# Nanobody mutations against a 2Fe-2S ferredoxin-type protein

The target is a 2Fe-2S ferredoxin-type domain-containing protein from Betaproteobacteria. The binder, a nanobody, meets it at a site made of strands, loops and a helix.

Target sequence: MSETAPQPVFRVTLLPGGETFDCAADQPLMLAGLAAGVALPWSCRNGTCRTCISQLLQGRIEHNIPWPGLSAEEKAQGWVLPCVACPRSDVTLQCV

Starting nanobody: QVQLVESGGGLVQAGGSLRLSCAASGFSSSISPMGWYRQAPGKQRELVAAIFPRDITYYGDSVKGRFTISRGNAKNTVYLQMNSLSVEDTAVYYCARNDGPYVGLLYAEDVEYWGQGTQVTVSS

Here is the predicted structure of the unmutated complex.
């Protein structure tokens, strides 16, 4: 039995300020940002609070819970909750 | 059948203004990221401006402050107001749109839907 390879690490860019940080594919964006010292208006960790809601401008993410606090239309439009969203590519997003 | 139709291109003198329109039809999504790219002769398509839901906007560096993207009341039409035009703005301007569970409008290779293009020519 072998361990899986380390998760890929992606670069995250926050607009409009241009801050960047690295985020592993199995790590929520908010946690990686906080660990990198980025000051953000994120306050909840469970995906039910909309204070972390952000617009994905480029890239792909996957929420790690089945029912994030977003409507089906908001998800289709590219809204994400960084507290429960993990990157699947390099990502550019903007806090709403 | 989905369609993006650009209009408003033409010839304009340097320093002038022009407004482009893109009408989207046949798409199932009520609102989606849309934007404008341009291609000058001999160059690759480059991002001009993008508008996302709730009117979050992004501009290429060369047009920031001079161009404004906006969305119409029905949300299926976007406009590009181009002010202070110069000869370097001469290009075919293309409407771009993505639908889906994430957006990728900042790179041309990720664009799902393109319009046919409208020519903008700026004379000196």
């Amino acid at each position: 039995m072998s361990e899986t390879a380390p998760q890929p690490v992606f670069r995250v860019t926050l607009l409009p300020g241009g801050e960047t940080f690295d985020c592993a594919a199995d790590q929520p964006l908010m946690l990686a940002g906080l660990a990198a010292g980025v000051a953000l208006p994120w306050s909840c960790r469970n995906g039910t609070c909309r204070t972390c809601i952000s617009q994905l401008l480029q890239g792909r993410i996957e929420h790690n819970i089945p029912w994030p606090g977003l409507s089906a239309e908001e998800k289709a439009q590219g809204w994400v909750l960084p507290c429960v969203a993990c990157p699947r590519s390099d990502v550019t997003l903007q806090c709403v | 059948q989905v369609q993006l139709v650009e209009s408003g291109g033409g010839l304009v003198q340097a320093g002038g203004s022009l407004r482009l329109s893109c009408a989207a039809s046949g798409f199932s999504s009520s609102i989606s990221p849309m934007g404008w790219y341009r291609q000058a002769p001999g160059k690759q398509r480059e991002l001009v401006a993008a508008i996302f839901p709730r009117d979050i906007t992004y501009y290429g560096d060369s047009v920031k402050g001079r161009f404004t993207i906006s969305r119409g009341n029905a949300k299926n039409t976007v406009y590009l107001q181009m002010n202070s035009l110069s000869v370097e703005d001469t290009a075919v301007y293309y409407c771009a749109r993505n639908d889906g569970p994430y957006v990728g409008l900042l790179y041309a290779e990720d664009v799902e839907y393109w319009g046919q293009g409208t020519q903008v020519t700026v004379s000196s």

Numbering runs sequentially along each chain, with no antibody scheme. At the start, the binder's CDR1 loop lies by target E73 and Q77, CDR2 by target Q55, L57 and W79, and CDR3 along target L56 to R60.

Every structure and effect here comes from a prediction model and its scoring of the interface, not from measurement. Each mutant is compared with the parent, the best design so far, and its mutations are carried forward only if it ranks higher.

## F52L and L106V

Binder F52 rests against target Q55 and L57, while binder L106 covers target L57 and Q58, with a backbone hydrogen bond to the latter. What happens when both shrink?

Predicted affinity decreases sharply, and the binder can no longer be placed reliably. Smaller side chains may leave target L57 poorly covered, though either mutation could be responsible.

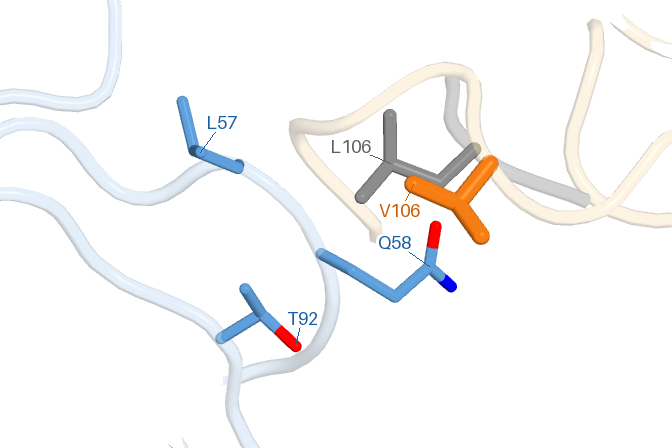
L106V is overlaid on the parent's pose near target L57, Q58 and T92, with the old side chain gray, the new one orange and target residues blue. Dashes in these pictures mark polar contacts in a single prediction; the text counts only contacts that most of the models share.

## S30P and P101L

Binder S30 hydrogen-bonds to target E73, and binder P101 has no consistent partner. How does adding a proline to CDR1 and removing one from CDR3 play out?

The mutant ranks lower, and its placement is uncertain. Proline lacks serine's hydroxyl, and either mutation might reshape its loop.

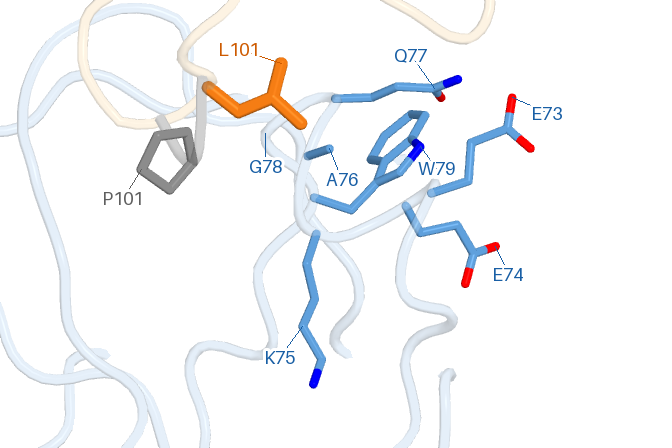
P101L is overlaid on the parent's pose beside target E73 to W79.

## G104S

Binder G104 only grazes target L57 and Q58. What does a small side chain do here?

The mutation is predicted to be strongly deleterious, and no dependable complex emerges. Glycine may allow a close approach or a backbone shape that serine cannot match.

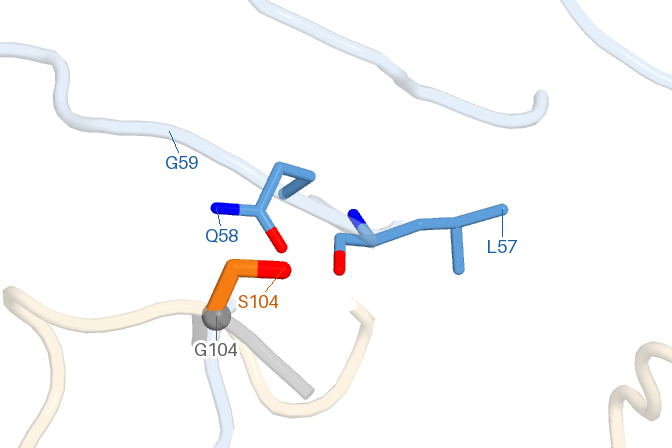
G104S is overlaid on the parent's pose by target L57, Q58 and G59.

## I56V and Y58G

In CDR2, binder I56 contacts target Q55, and binder Y58 contacts target L15. What follows from trimming both?

The modelled interaction gets much weaker, with no settled arrangement of the chains. Lost packing surface or a glycine-loosened backbone could explain it, but the two mutations cannot be separated.

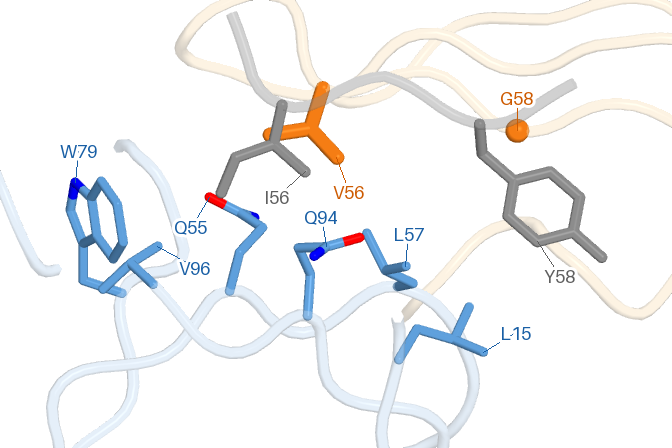
I56V and Y58G appear with target residues including L15, Q55 and Q94.

## Y102E

Binder Y102 leans on target R60. What is the effect of exchanging its ring for an acidic side chain?

Predicted affinity increases, and this mutant becomes the parent. E102 pairs its backbone with target I61, lies against target I61, E62 and H63, and hydrogen-bonds to the side chain and backbone of H63.

Nearby, binder G104 replaces V103 as the backbone partner of target G59, binder P101 reaches target K75, and binder L106 loses its bond to target Q58. The gain probably reflects a better fit along this stretch of the target, since no salt bridge to R60 appears.

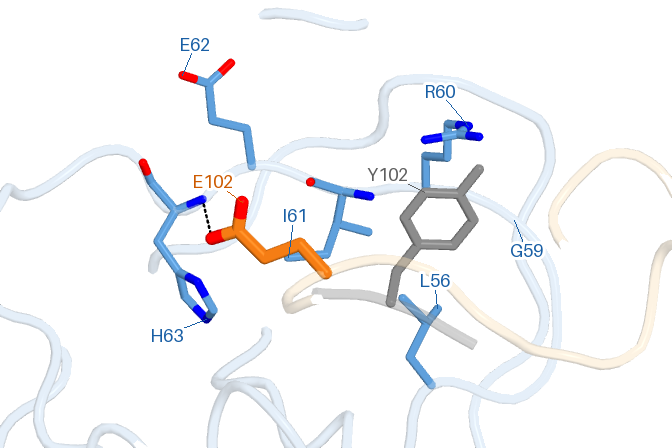
Y102E is shown with target L56 and G59 to H63.

## I56P

Binder I56 now touches target Q55 and Q94. How does proline fare in its place?

It ranks far lower and yields no trustworthy pose. Proline removes both isoleucine's reach and a backbone NH, so packing and the shape of CDR2 may both suffer.

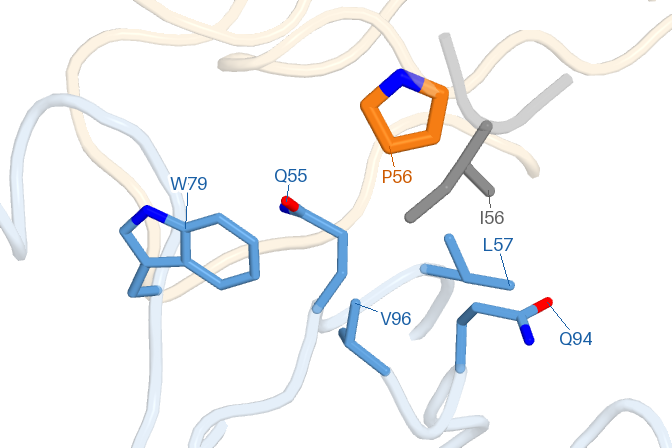
I56P is shown among target Q55, L57, W79, Q94 and V96.

## S30N, P53N and E102D

Binder S30 brushes target E73, binder P53 sits against target Q55, Q77 and W79, and binder E102 engages target I61 to H63. What do two asparagines and a shorter acid bring?

Together they are predicted to be deleterious. N30 has no steady partner, while N53 hydrogen-bonds to target Q55 and the Q77 backbone and still touches W79. D102 leaves target I61 to H63 and rests on R60, as tyrosine did. That retreat may outweigh the new bonds, though D102 is not tested alone.

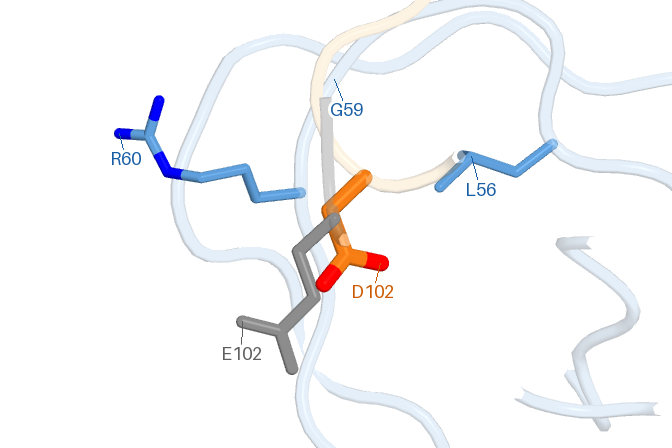
E102D appears near target L56, G59 and R60, with the parent overlaid on the mutant's pose.

## I56T and L105I

Binder I56 contacts target Q55 and Q94, and the backbone of binder L105 pairs with that of target L57. What if the first turns polar and the second branches closer to its backbone?

Predicted affinity falls steeply, leaving the binder's position unresolved. Threonine offers less hydrophobic surface, and isoleucine might crowd the backbone pairing; either could account for the loss.

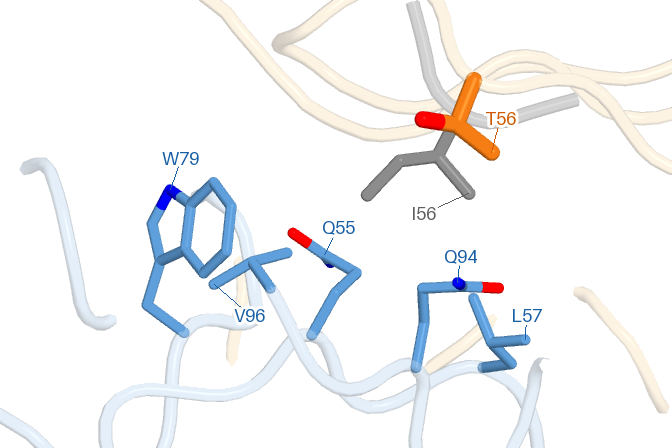
I56T is overlaid on the parent's pose near target Q55, W79 and Q94.

## N98L

Binder N98 makes only glancing contact with target A76. How does a hydrophobic residue of similar size compare?

The modelled interaction gets weaker. L98 still just skims A76, and binder I56 gains contact with target L57, but binder L105 and L106 lose their backbone bonds to that residue. N98 may therefore help hold CDR3 in shape.

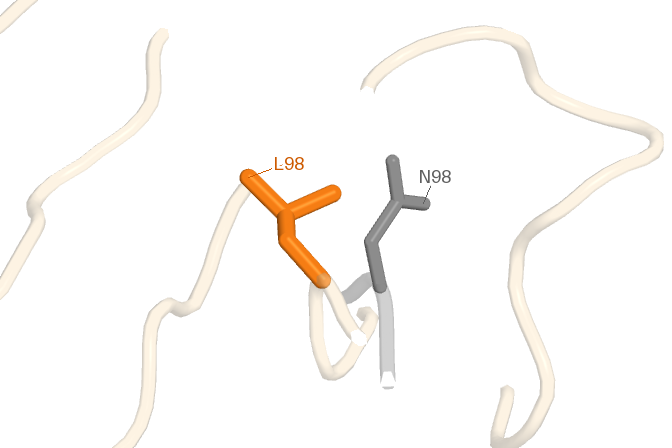
N98L is shown with no target residue close enough to draw.

## I31T, P53A and Y107A

The backbone of binder I31 hydrogen-bonds to target Q77. Binder P53 meets target Q55, Q77 and W79, and binder Y107 lies on target Q58. What comes of making all three smaller?

The combination is predicted to be beneficial, and all three mutations enter the parent. T31 hydrogen-bonds to target Q77, A53 stays against target Q77 and W79, and A107 scarcely reaches target Q58. Binder S32 also gains a bond to the backbone of target A76. A better polar match to the helix is plausible, but no single mutation can take the credit.

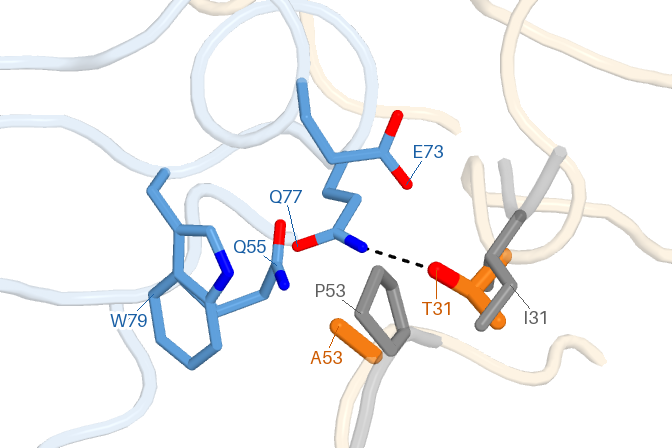
P53A and I31T appear with target Q55, E73, Q77 and W79.

## L106R

Binder L106 pairs with the backbone of target L57 and nestles against L57 and Q58. What does arginine do there?

The mutant ranks much lower. R106 loses those contacts and sits near target R60. Binder Y58 gains a bond to target Q58, but binder S32 and D110 lose their respective contacts with target A76 and R60. Loss of leucine's fit, compounded by repulsion between positive charges, is the likely cause.

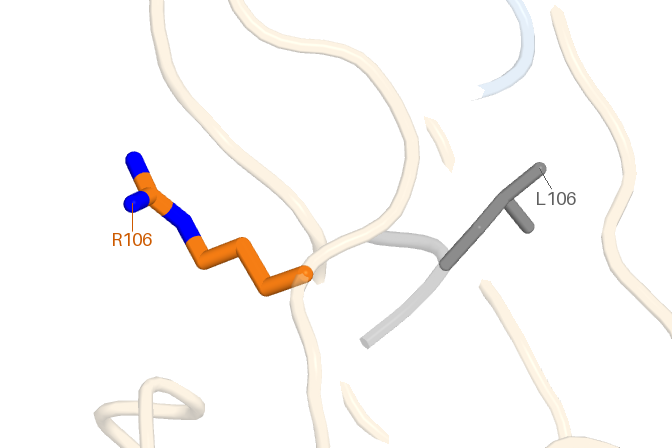
L106R is shown with the parent overlaid on the mutant's pose and no target residue near enough to draw.

## G100S and E102F

Binder G100 makes backbone hydrogen bonds with target K75 and A76, while binder E102 now touches target I61 and pairs with its backbone. How do serine and phenylalanine compare?

The modelled interaction gets stronger, making this the new parent. S100 has no lasting contact, but F102 keeps the backbone bond and settles among target I61, H63, L70, K75 and V80. Burying a ring in this largely hydrophobic patch probably helps, although the mutations are not isolated. The original tyrosine did not sit there, perhaps because of its hydroxyl or its different neighbours.

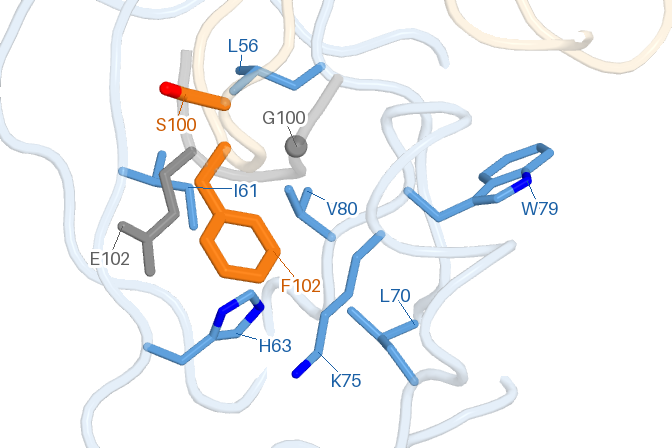
E102F and G100S appear with target residues including I61, H63, L70, K75 and V80.

## L106H

Binder L106 still lies against target L57 and Q58, bonded to the L57 backbone. What changes with histidine?

Predicted affinity decreases greatly, yet H106 keeps the same contacts. Binder A107 leaves target Q58, while binder A53 and I56 reach target Q77 and W79, respectively. These shifts do not explain so large a drop; a polar ring may simply suit this surface less well than leucine.

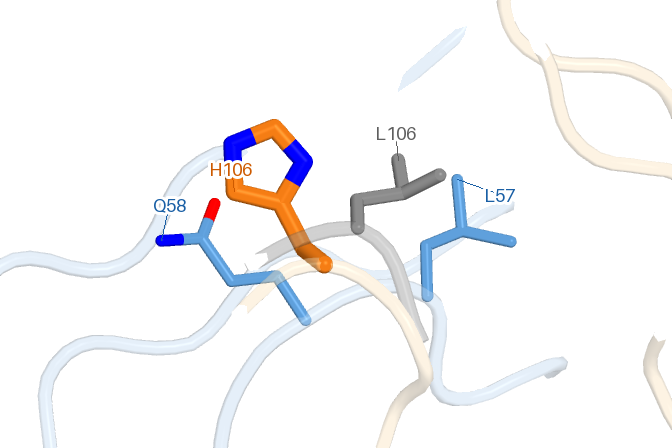
L106H is shown beside target L57 and Q58.

## S32G and G104K

Binder S32 hydrogen-bonds to the backbone of target A76, and binder G104 pairs with the backbone of target G59. What results from removing one side chain and adding a long, charged one?

The pair is predicted to be highly deleterious, with no reliable pose. Given G104S, lysine is a reasonable suspect, though losing the S32 hydroxyl may contribute.

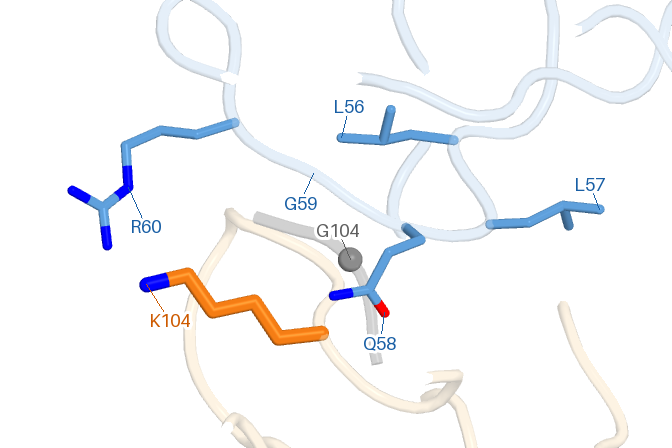
G104K is shown along target L56 to R60.

## S32N

Binder S32 bonds to the backbone of target A76. How does a larger polar residue perform?

The mutation is predicted to be neutral, so the parent stays. N32 keeps the bond and adds packing against A76, while binder A53 gains target Q77 and binder A107 loses target Q58. Either hydrogen-bond donor seems adequate.

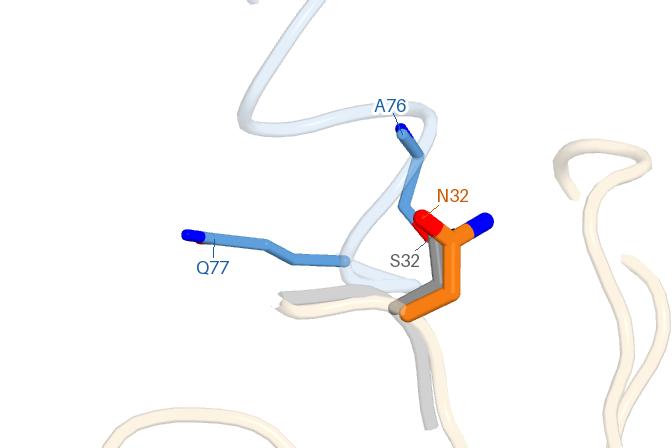
S32N is shown beside target A76 and Q77.

## G104V

Binder G104 pairs with the backbone of target G59. What happens with a branched hydrophobic residue?

The modelled interaction becomes far weaker. V104 presses against target L56, L57 and Q58, but the G59 bond disappears, as do the bonds from binder F102 to target I61 and from binder S32 to target A76. Taken with serine and lysine, this suggests that a side chain here disrupts the close fit of the backbones.

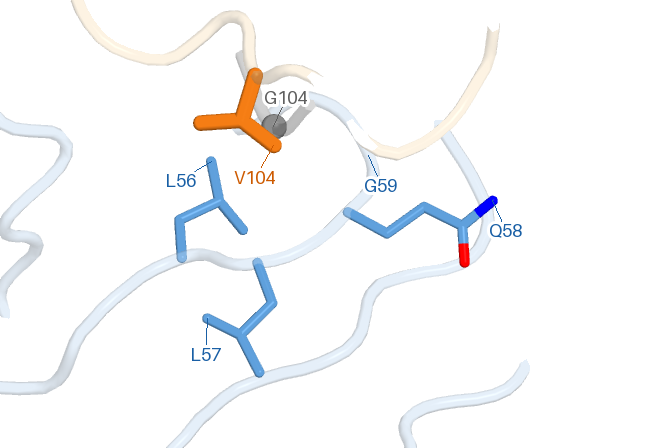
G104V is shown with target L56 to G59.

## S32N and A107Q

Binder S32 bonds to the backbone of target A76, and binder A107 touches target Q58. What does an amide at each position do?

The mutant ranks about level with the parent, which is retained. N32 bonds to and rests on target A76, and Q107 stays against target Q58. Binder S29 and T31 gain bonds to target E73, and binder A53 reaches target Q77. The added polar contacts may do little more than replace bonds to water.

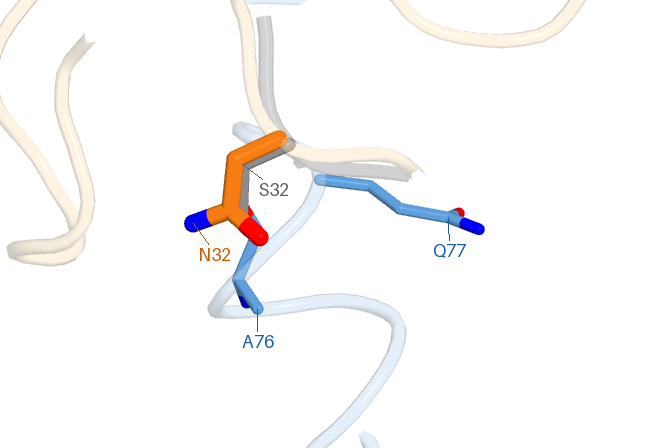
S32N in the double mutant is shown with target A76 and Q77.

## What the target wants from a binder

The highest-ranked design carries I31T, P53A, G100S, Y102F and Y107A, and its predicted affinity is far above that of the start.

Its sequence: QVQLVESGGGLVQAGGSLRLSCAASGFSSSTSPMGWYRQAPGKQRELVAAIFARDITYYGDSVKGRFTISRGNAKNTVYLQMNSLSVEDTAVYYCARNDSPFVGLLAAEDVEYWGQGTQVTVSS

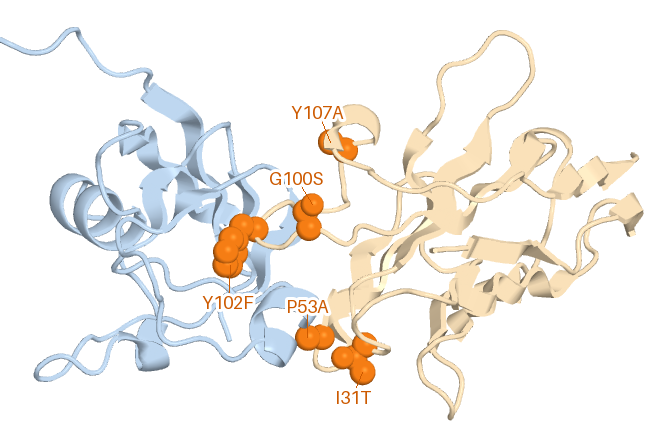
The final complex shows the target in pale blue and the binder in pale orange, with side chains that differ from the start as orange spheres.

The predictions favor a CDR3 that pairs backbone to backbone with the target: binder F102 with target I61, binder G104 with target G59, and binder L105 and L106 with target L57. The preferred loop has glycine at 104, leucine at 106 and, by inference from a double mutant, a nonpolar ring at 102 facing target L70 and V80. Binder D110 adds a salt bridge to target R60, though its contribution is untested.

In CDR2, the favored design keeps bulky hydrophobic side chains, with binder F52 over target Q55 and L57 and binder I56 on target Q94, while alanine suffices at 53 beside target W79. In CDR1, polar residues at 31 and 32 bond to target Q77 and A76. Binder position 32 accepts serine or asparagine, and 107 appears tolerant too.

The predictions disfavor a side chain at binder 104, charged or polar residues at 106, proline at 56 and leucine at 98, as well as the tested combinations that trim 52, 56 or 58. Extra contacts alone do not ensure higher predicted affinity, especially when they come at the cost of CDR3's backbone pairing.